The binder covers a patch of an SRPBCC domain-containing protein from Methanobacteriaceae, where aromatic side chains from strands and loops lie beside an acidic helix and an aspartate-bearing loop. All structures and outcomes here are model predictions, and experiments might show different effects on binding.

The target sequence is: MLVSDNDGKALVITRIFDAPRELVWETWTEPEIFKKWWGPKDFTTPVSRMDFRVGGEIFSCMRAPDGQDFCSKGVYIKIIDMELLVMTDSFADKDGSQVSPTYYGFSADFPNEMQLEVIFEGEDGKTRLTLKHSSINKLTKEELMDMRQGWDESLDKLAEYLDSELE

The starting design, a 74-residue minibinder, is: QLSIEEIIESALAGRGPYFGLYFRARRAAEMIRARNPGIDDEEFERLYRYLLRILQRDYARGRRERERERERER

Folding the sequences together gives this model.
């Protein structure tokens, strides 16, 4: 379970998945697999594209139960095979243009760009995943709670996907 | 514990970005189903959509009120 960490104003989530590191890595780096788990409970992810290289763009849209899309885009900053992903994270419209957070009803002080860091550590046939989402000091309390809940629910779906793949 | 009216009032009292309405509507629907276990999945979905629409209309109303306040100030 994740607890928000006040160390440097970042949201830090750590999860242990009962799956080998290679498989967990693929769930973050293969768009057709990423689409199967990304998003809060009851959301789907109809669109994900990844130009998987440093400087390459990732673009994804999740779809709410009422059919409304929430899209984001980012740039891969650092990739260390099966160990580390660092990327930017910004809101986007369906056409892939960056939009301000207010486009989706977030506060005016919400950062236009955040950074996501994902660390993968293999351990006895399992994987420890540590996710760090920086630049949270300007989020409202409610925005932070919603962000944490969204990540928790998405990572629960990832655990379910991994369990089904290893049956 | 809480009445259906109290559950809806609690969901409406929530604050945060538009995205959070999905979480609050689902939580309210789950609380109502907990008191009415005969609600099946189709009924739950209709309840969830109904609550979401209520929260969305309230959100839009509150946004208009904040816009009027800004206009009065300058």
């Amino acid at each position: 379970m994740l607890v928000s960490d006040n160390d440097g104003k970042a949201l830090v989530i750590t999860r242990i998945f009962d799956a080998p590191r290679e498989l967990v890595w693929e769930t973050w780096t293969e768009p057709e697999i990423f689409k199967k788990w990304w998003g809060p409970k009851d959301f789907t992810t109809p669109v994900s594209r990844m130009d998987f290289r440093v400087g390459g763009e990732i673009f994804s849209c999740m779809r709410a139960p009422d059919g409304q899309d929430f899209c984001s885009k980012g740039v891969y900053i650092k990739i260390i095979d099966m160990e580390l992903l660092v990327m930017t994270d910004s809101f986007a419209d369906k056409d892939g243009s960056q939009v301000s957070p207010t486009y989706y009803g977030f506060s005016a002080d919400f950062p236009n760009e955040m950074q996501l860091e994902v660390i993968f550590e293999g351990e006895d046939g399992k994987t420890r995943l540590t996710l760090k989402h920086s630049s949270i000091n300007k989020l409202t309390k409610e925005e932070l709670m919603d962000m944490r809940q969204g990540w928790d629910e998405s990572l629960d779906k990832l655990a379910e996907y991994l369990d089904s793949e290893l049956e | 514990q809480l009445s259906i009216e109290e559950i809806i009032e609690s969901a409406l009292a929530g604050r945060g970005p538009y995205f959070g309405l999905y979480f609050r509507a689902r939580r309210a629907a789950e609380m109502i189903r907990a008191r009415n276990p005969g609600i099946d999945d189709e009924e739950f979905e209709r309840l969830y959509r109904y609550l979401l629409r209520i929260l969305q209309r309230d959100y839009a109303r509150g946004r208009r009120e904040r816009e009027r306040e800004r206009e009065r100030e300058r």

Binder P17, in a loop, leads into helix 2, where Y18, F19, Y22 and F23 face the target's F43, F70, F106 and acidic helix. Binder helix 3 runs past target P65 and D66. Each step edits the best design so far, called the parent, and edits always refer to binder residues.

Step 1 examines G20D+Y22F, and the predicted result is a large loss in binding relative to the parent. D20 brings a negative charge close to target D146. F22 lacks the hydroxyl with which tyrosine hydrogen-bonds to target D66 and Q68, and it also leaves target F70. Both repulsion and lost bonds may contribute.

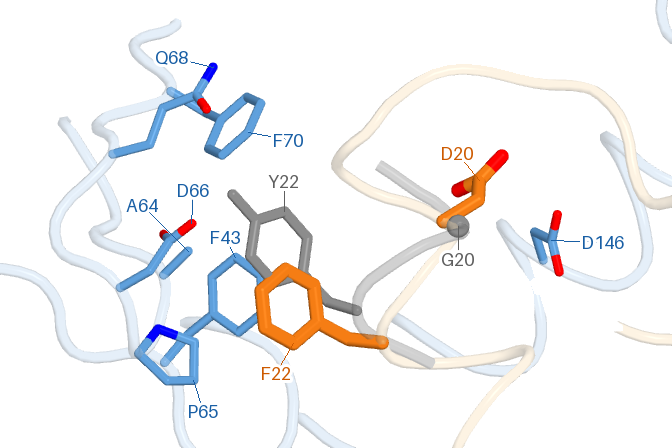
G20D and Y22F near target D146, D66 and Q68, with old side chains in gray, new ones in orange and target residues in blue. Dashes in these pictures mark polar contacts in a single prediction; only those that persist from model to model count as bonds in the text.

In step 2, R26Q+L52R versus the parent, the variant is predicted to bind much more weakly. It has no reliable pose, so its contacts are unknown. In the parent, binder R26 forms salt bridges with target D42 and E153, which neutral glutamine cannot do, and binder L52 rests against target D66.

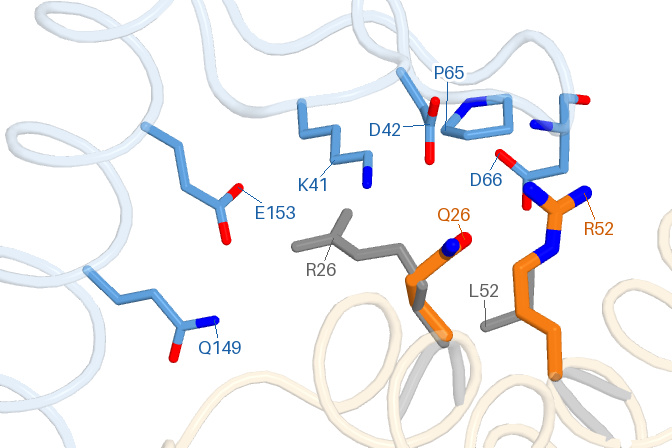
R26Q and L52R laid onto the parent's pose, near target K41, D42, D66 and E153.

Step 3 concerns Y22F+R26K, and predicted binding worsens. F22 again forgoes the hydrogen bonds to target D66 and Q68. K26 keeps the salt bridge to target E153 but not to D42, perhaps because lysine offers fewer bonding directions than arginine. The starting design remains the parent.

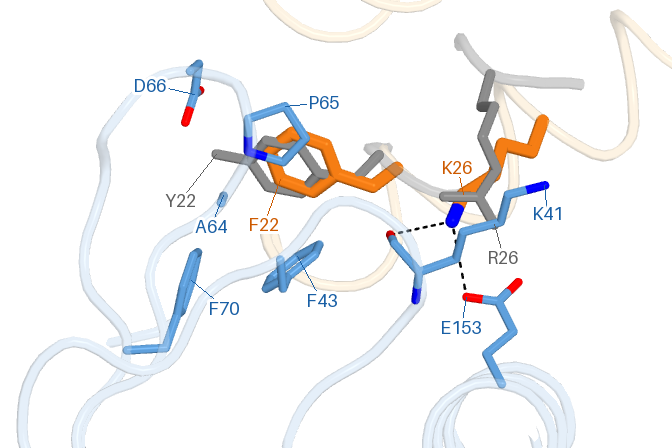
Y22F and R26K with target K41, F43, D66 and E153.

Relative to the parent, P17L+Y59R in step 4 strengthens the predicted association. L17 leaves target E142 but reaches F110 and M147, extending its hydrophobic contact beyond F106. Unlike proline, it has a backbone NH, and its backbone now hydrogen-bonds to target D146. R59, in helix 3, retains tyrosine's bond to the target G105 backbone, and binder R24 gains a salt bridge to target D146. The contacts point toward L17, though neither edit is tested alone. Both carry forward.

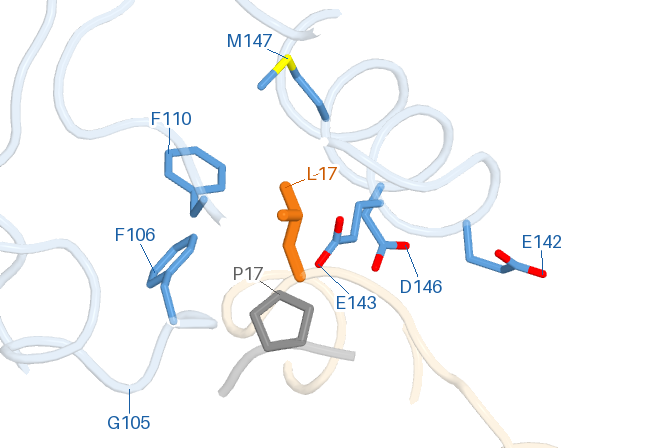
P17L among target F106, F110, D146 and M147.

Step 5 tests F19A+F23A, and the result is a large predicted loss, with no dependable pose. In the parent, binder F19 touches target F43, M62, F70 and F106, while binder F23 lies between target P40 and the acidic helix. Two methyl groups probably leave too much of this surface unfilled.

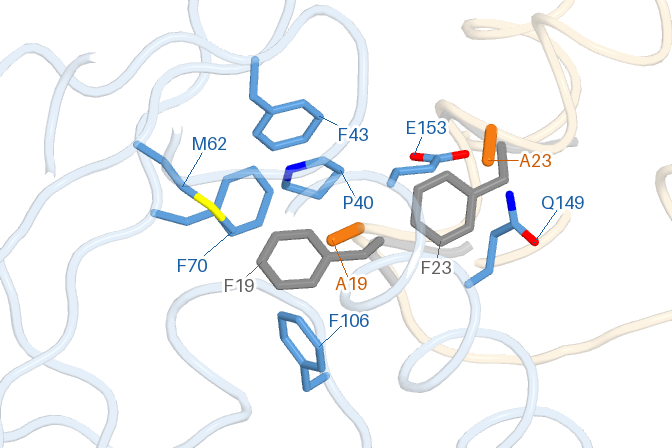
F19A and F23A with target P40, F43, F70, F106 and E153.

In step 6, the F19I+E45F variant is predicted to bind more tightly than the parent. I19 keeps target F43 and F106 while giving up M62 and F70, so an aromatic ring appears dispensable here. In helix 3, E45 has no steady contact, whereas F45 lies against target D42. Removing a negative charge near that aspartate may help. The pair enters the parent.

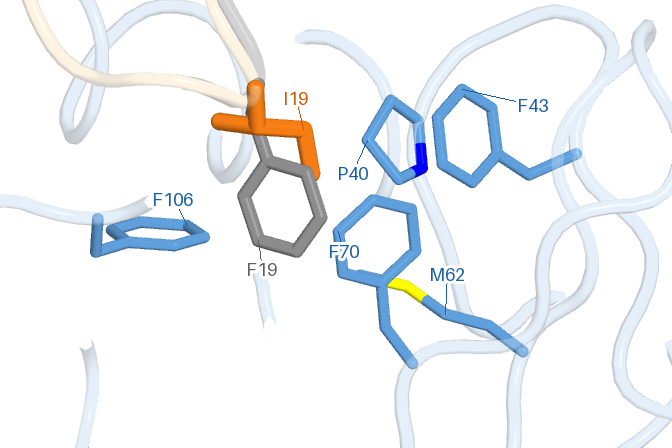
F19I beside target F43, M62, F70 and F106.

Step 7 brings Y18L+F45Y+Y48F+R59M, and predicted binding worsens sharply. L18 contacts target F70 and Y104 but loses G105 and F106, and M59 cannot hydrogen-bond to the target G105 backbone. Y45 gains a bond to the target P65 backbone, and F48 stays on P65. The loss may stem from the thinner hold on the target loop around F106, which binder I19 also leaves.

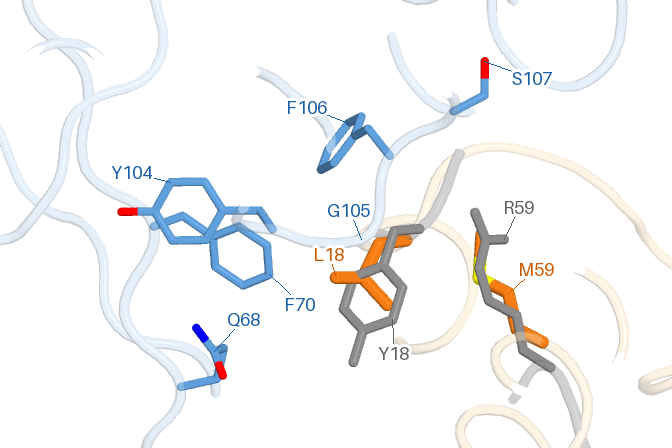
Y18L and R59M near target F70, Y104, G105 and F106.

Relative to the parent, Y18W+F23M+L52K+R59Y in step 8 greatly weakens the predicted association. W18 adds a hydrogen bond to the target Y104 backbone, M23 keeps phenylalanine's partners, K52 pairs with target D66, and Y59 bonds to the target backbone at S107 instead of G105. Binder Q56 loses its bond to target D66, and binder Y22 and F45 each give up a contact. With gains offsetting losses, the contacts do not readily explain the result.

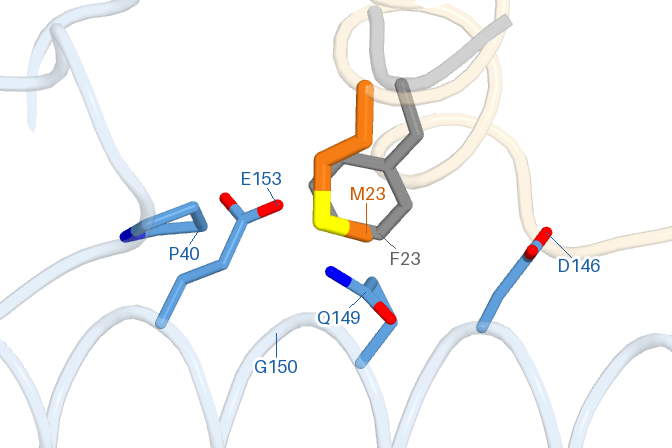
F23M against target P40, D146, Q149, G150 and E153.

Step 9 examines S10D+L12R+R49L+Q56K, and the result is a predicted gain. K56 replaces glutamine's hydrogen bond to target D66 with a salt bridge and also bonds to target Q68. L49 keeps contact with target D66 and adds P65, whose nonpolar ring suits leucine and now meets binder F45 too. Positions 10 and 12, in helix 1, have no steady target contact before or after. The helix 3 edits are the likelier cause, but all four carry forward together.

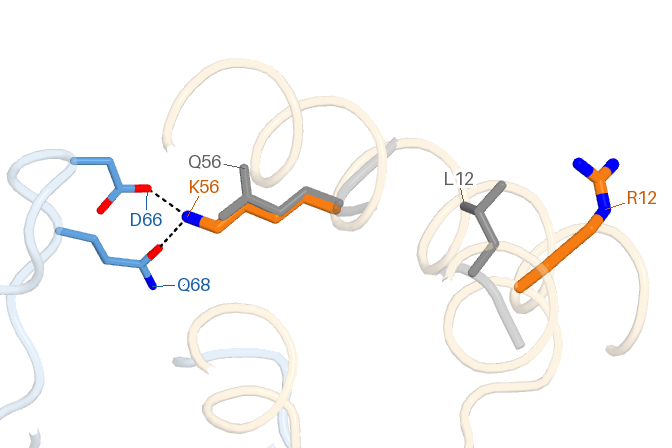
Q56K and L12R, with target D66 and Q68.

In step 10, G16K+R59N versus the parent, the variant is expected to bind far more weakly. N59 is apparently too short to reach the target G105 backbone. K16 only grazes target G105, away from the acidic residues that glycine skirts, and binder L17 loses target F110, M147 and its backbone bond to D146. Glycine may permit the loop shape that seats L17.

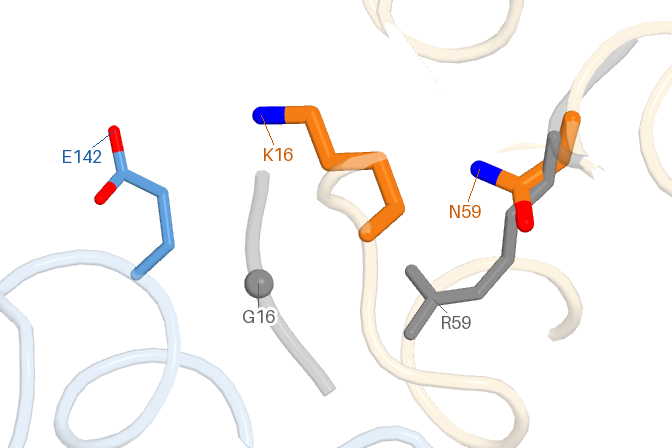
G16K and R59N near target E142, with the parent laid onto the variant's pose.

Step 11 concerns F23Q+K56P, and predicted binding falls steeply, leaving no trustworthy pose. Glutamine replaces the ring that spans target P40 and the acidic helix. Proline removes the lysine bonded to target D66 and Q68 and may also kink binder helix 3.

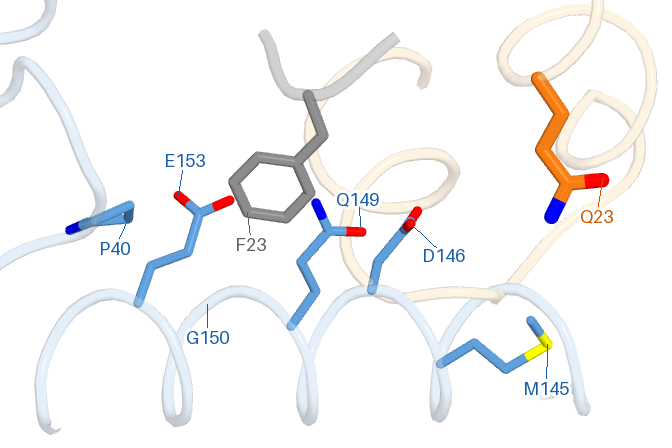
F23Q laid onto the parent's pose, near target P40, D146, Q149 and E153.

Relative to the parent, Y18K+Y22E+F23L+F45I in step 12 greatly weakens the computed association, and the variant cannot be placed with confidence. Four aromatic rings disappear at once. In the parent's pose, K18 would put a charge against target F70 and F106, and E22 would bring an acid close to target D66, both plausibly unfavorable.

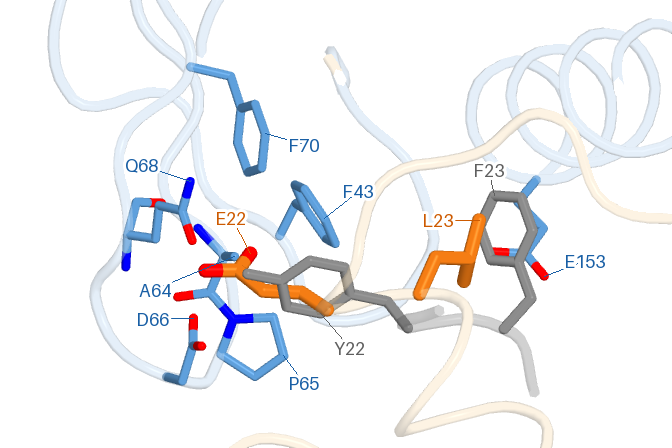
Y22E and F23L laid onto the parent's pose, near target F43, D66, F70 and E153.

Step 13 tests R59G+R63P, and the result is a predicted loss. G59 gives up the hydrogen bond to the target G105 backbone, and P63 loses arginine's glancing contact with target G105 and F106. Both residues also tend to destabilize helices, so binder helix 3 may fray.

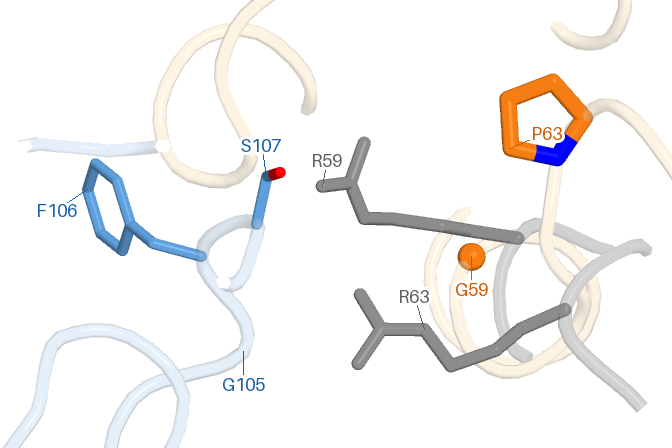
R59G and R63P beside target G105, F106 and S107.

In step 14, the G16L+Y18M+I19V+F23D variant is predicted to bind much more weakly than the parent. D23 abandons the ring's packing and sits near the like charge of target E153, probably the most damaging change. M18 loses target Y104, V19 trades target F43 for F70, and L16 makes only marginal contact. Binder Y22 and K56 both lose their bonds to target Q68.

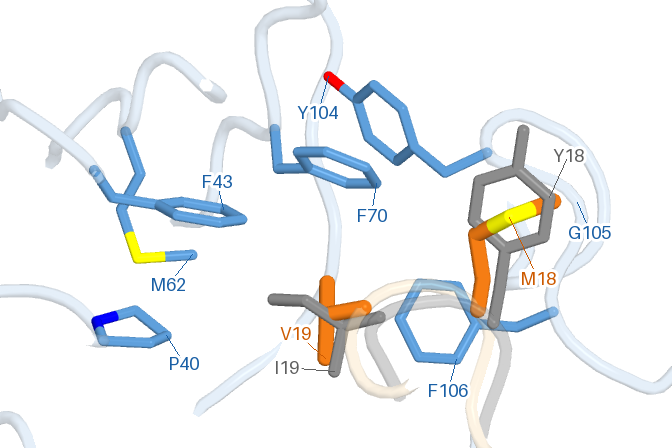
Y18M and I19V among target F43, F70, Y104 and F106.

Step 15 brings F45T+L52R, and predicted binding worsens greatly. R52 gains a salt bridge to target D66, but the small T45 leaves target P65, as does binder L49. The nonpolar cover on that proline may be worth more than another charge at an aspartate already paired with binder K56.

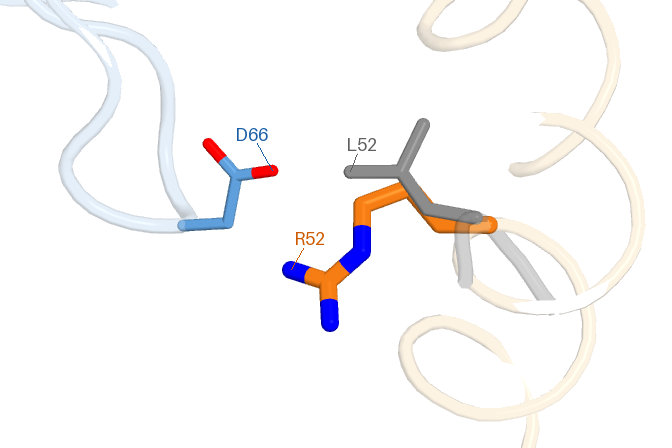
L52R beside target D66.

Relative to the parent, Y18H+R24Y+R26Q+L49Y in step 16 greatly weakens the predicted association. Y24 and Q26, both on helix 2, give up salt bridges to target D146 and E153, respectively. H18 bonds to target Q68 but leaves Y104 and G105. Y49 keeps leucine's partners, although binder F45 slips off target P65. Losing both charges opposite the acidic helix is a likely cause.

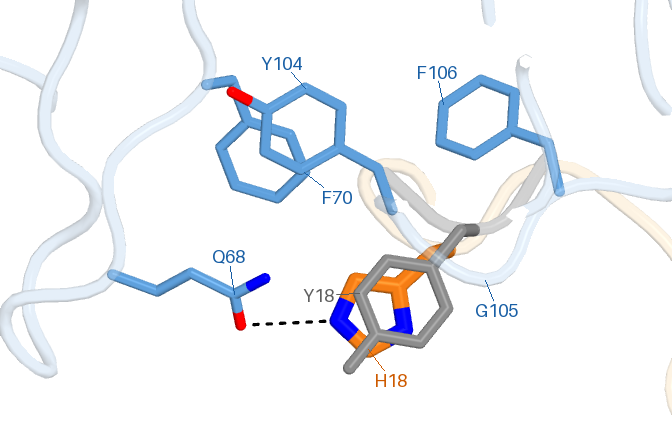
Y18H near target Q68, F70, Y104 and F106.

The best design overall comes from step 9 and carries S10D+L12R+P17L+F19I+E45F+R49L+Q56K+Y59R. It is predicted to bind far better than the start, with a confidently modelled interface.

Its sequence is: QLSIEEIIEDARAGRGLYIGLYFRARRAAEMIRARNPGIDDEEFFRLYLYLLRILKRDRARGRRERERERERER

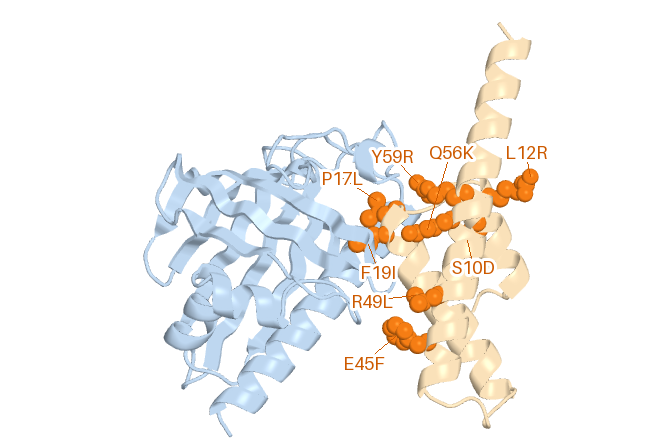
The final complex, with the target in pale blue, the binder in pale orange and side chains that differ from the start as orange spheres.

Because every step combines edits, preferences at single positions remain inferences. The predictions favor a hydrophobic center on the binder: leucine at 17 reaching target F106, F110 and M147, tyrosine at 18 across target F70 and Y104 to F106, isoleucine at 19 against target F43 and F106, and phenylalanine at 23 between target P40 and the acidic helix. Tyrosine at 22 supplies both packing and hydrogen bonds to target D66 and Q68, and nonpolar residues at 45 and 49 cover target P65.

Around this center, the predictions favor arginines at binder 24 and 26 for target D146 and E153, lysine at 56 for target D66, and arginine at 59 for the target G105 backbone. They disfavor variants with acids at binder 20, 22 or 23, small or polar replacements for F23, larger residues in place of G16, or prolines in helix 3. Added salt bridges are no guarantee, since every variant that replaces binder L52 with a positive residue is predicted to bind more weakly.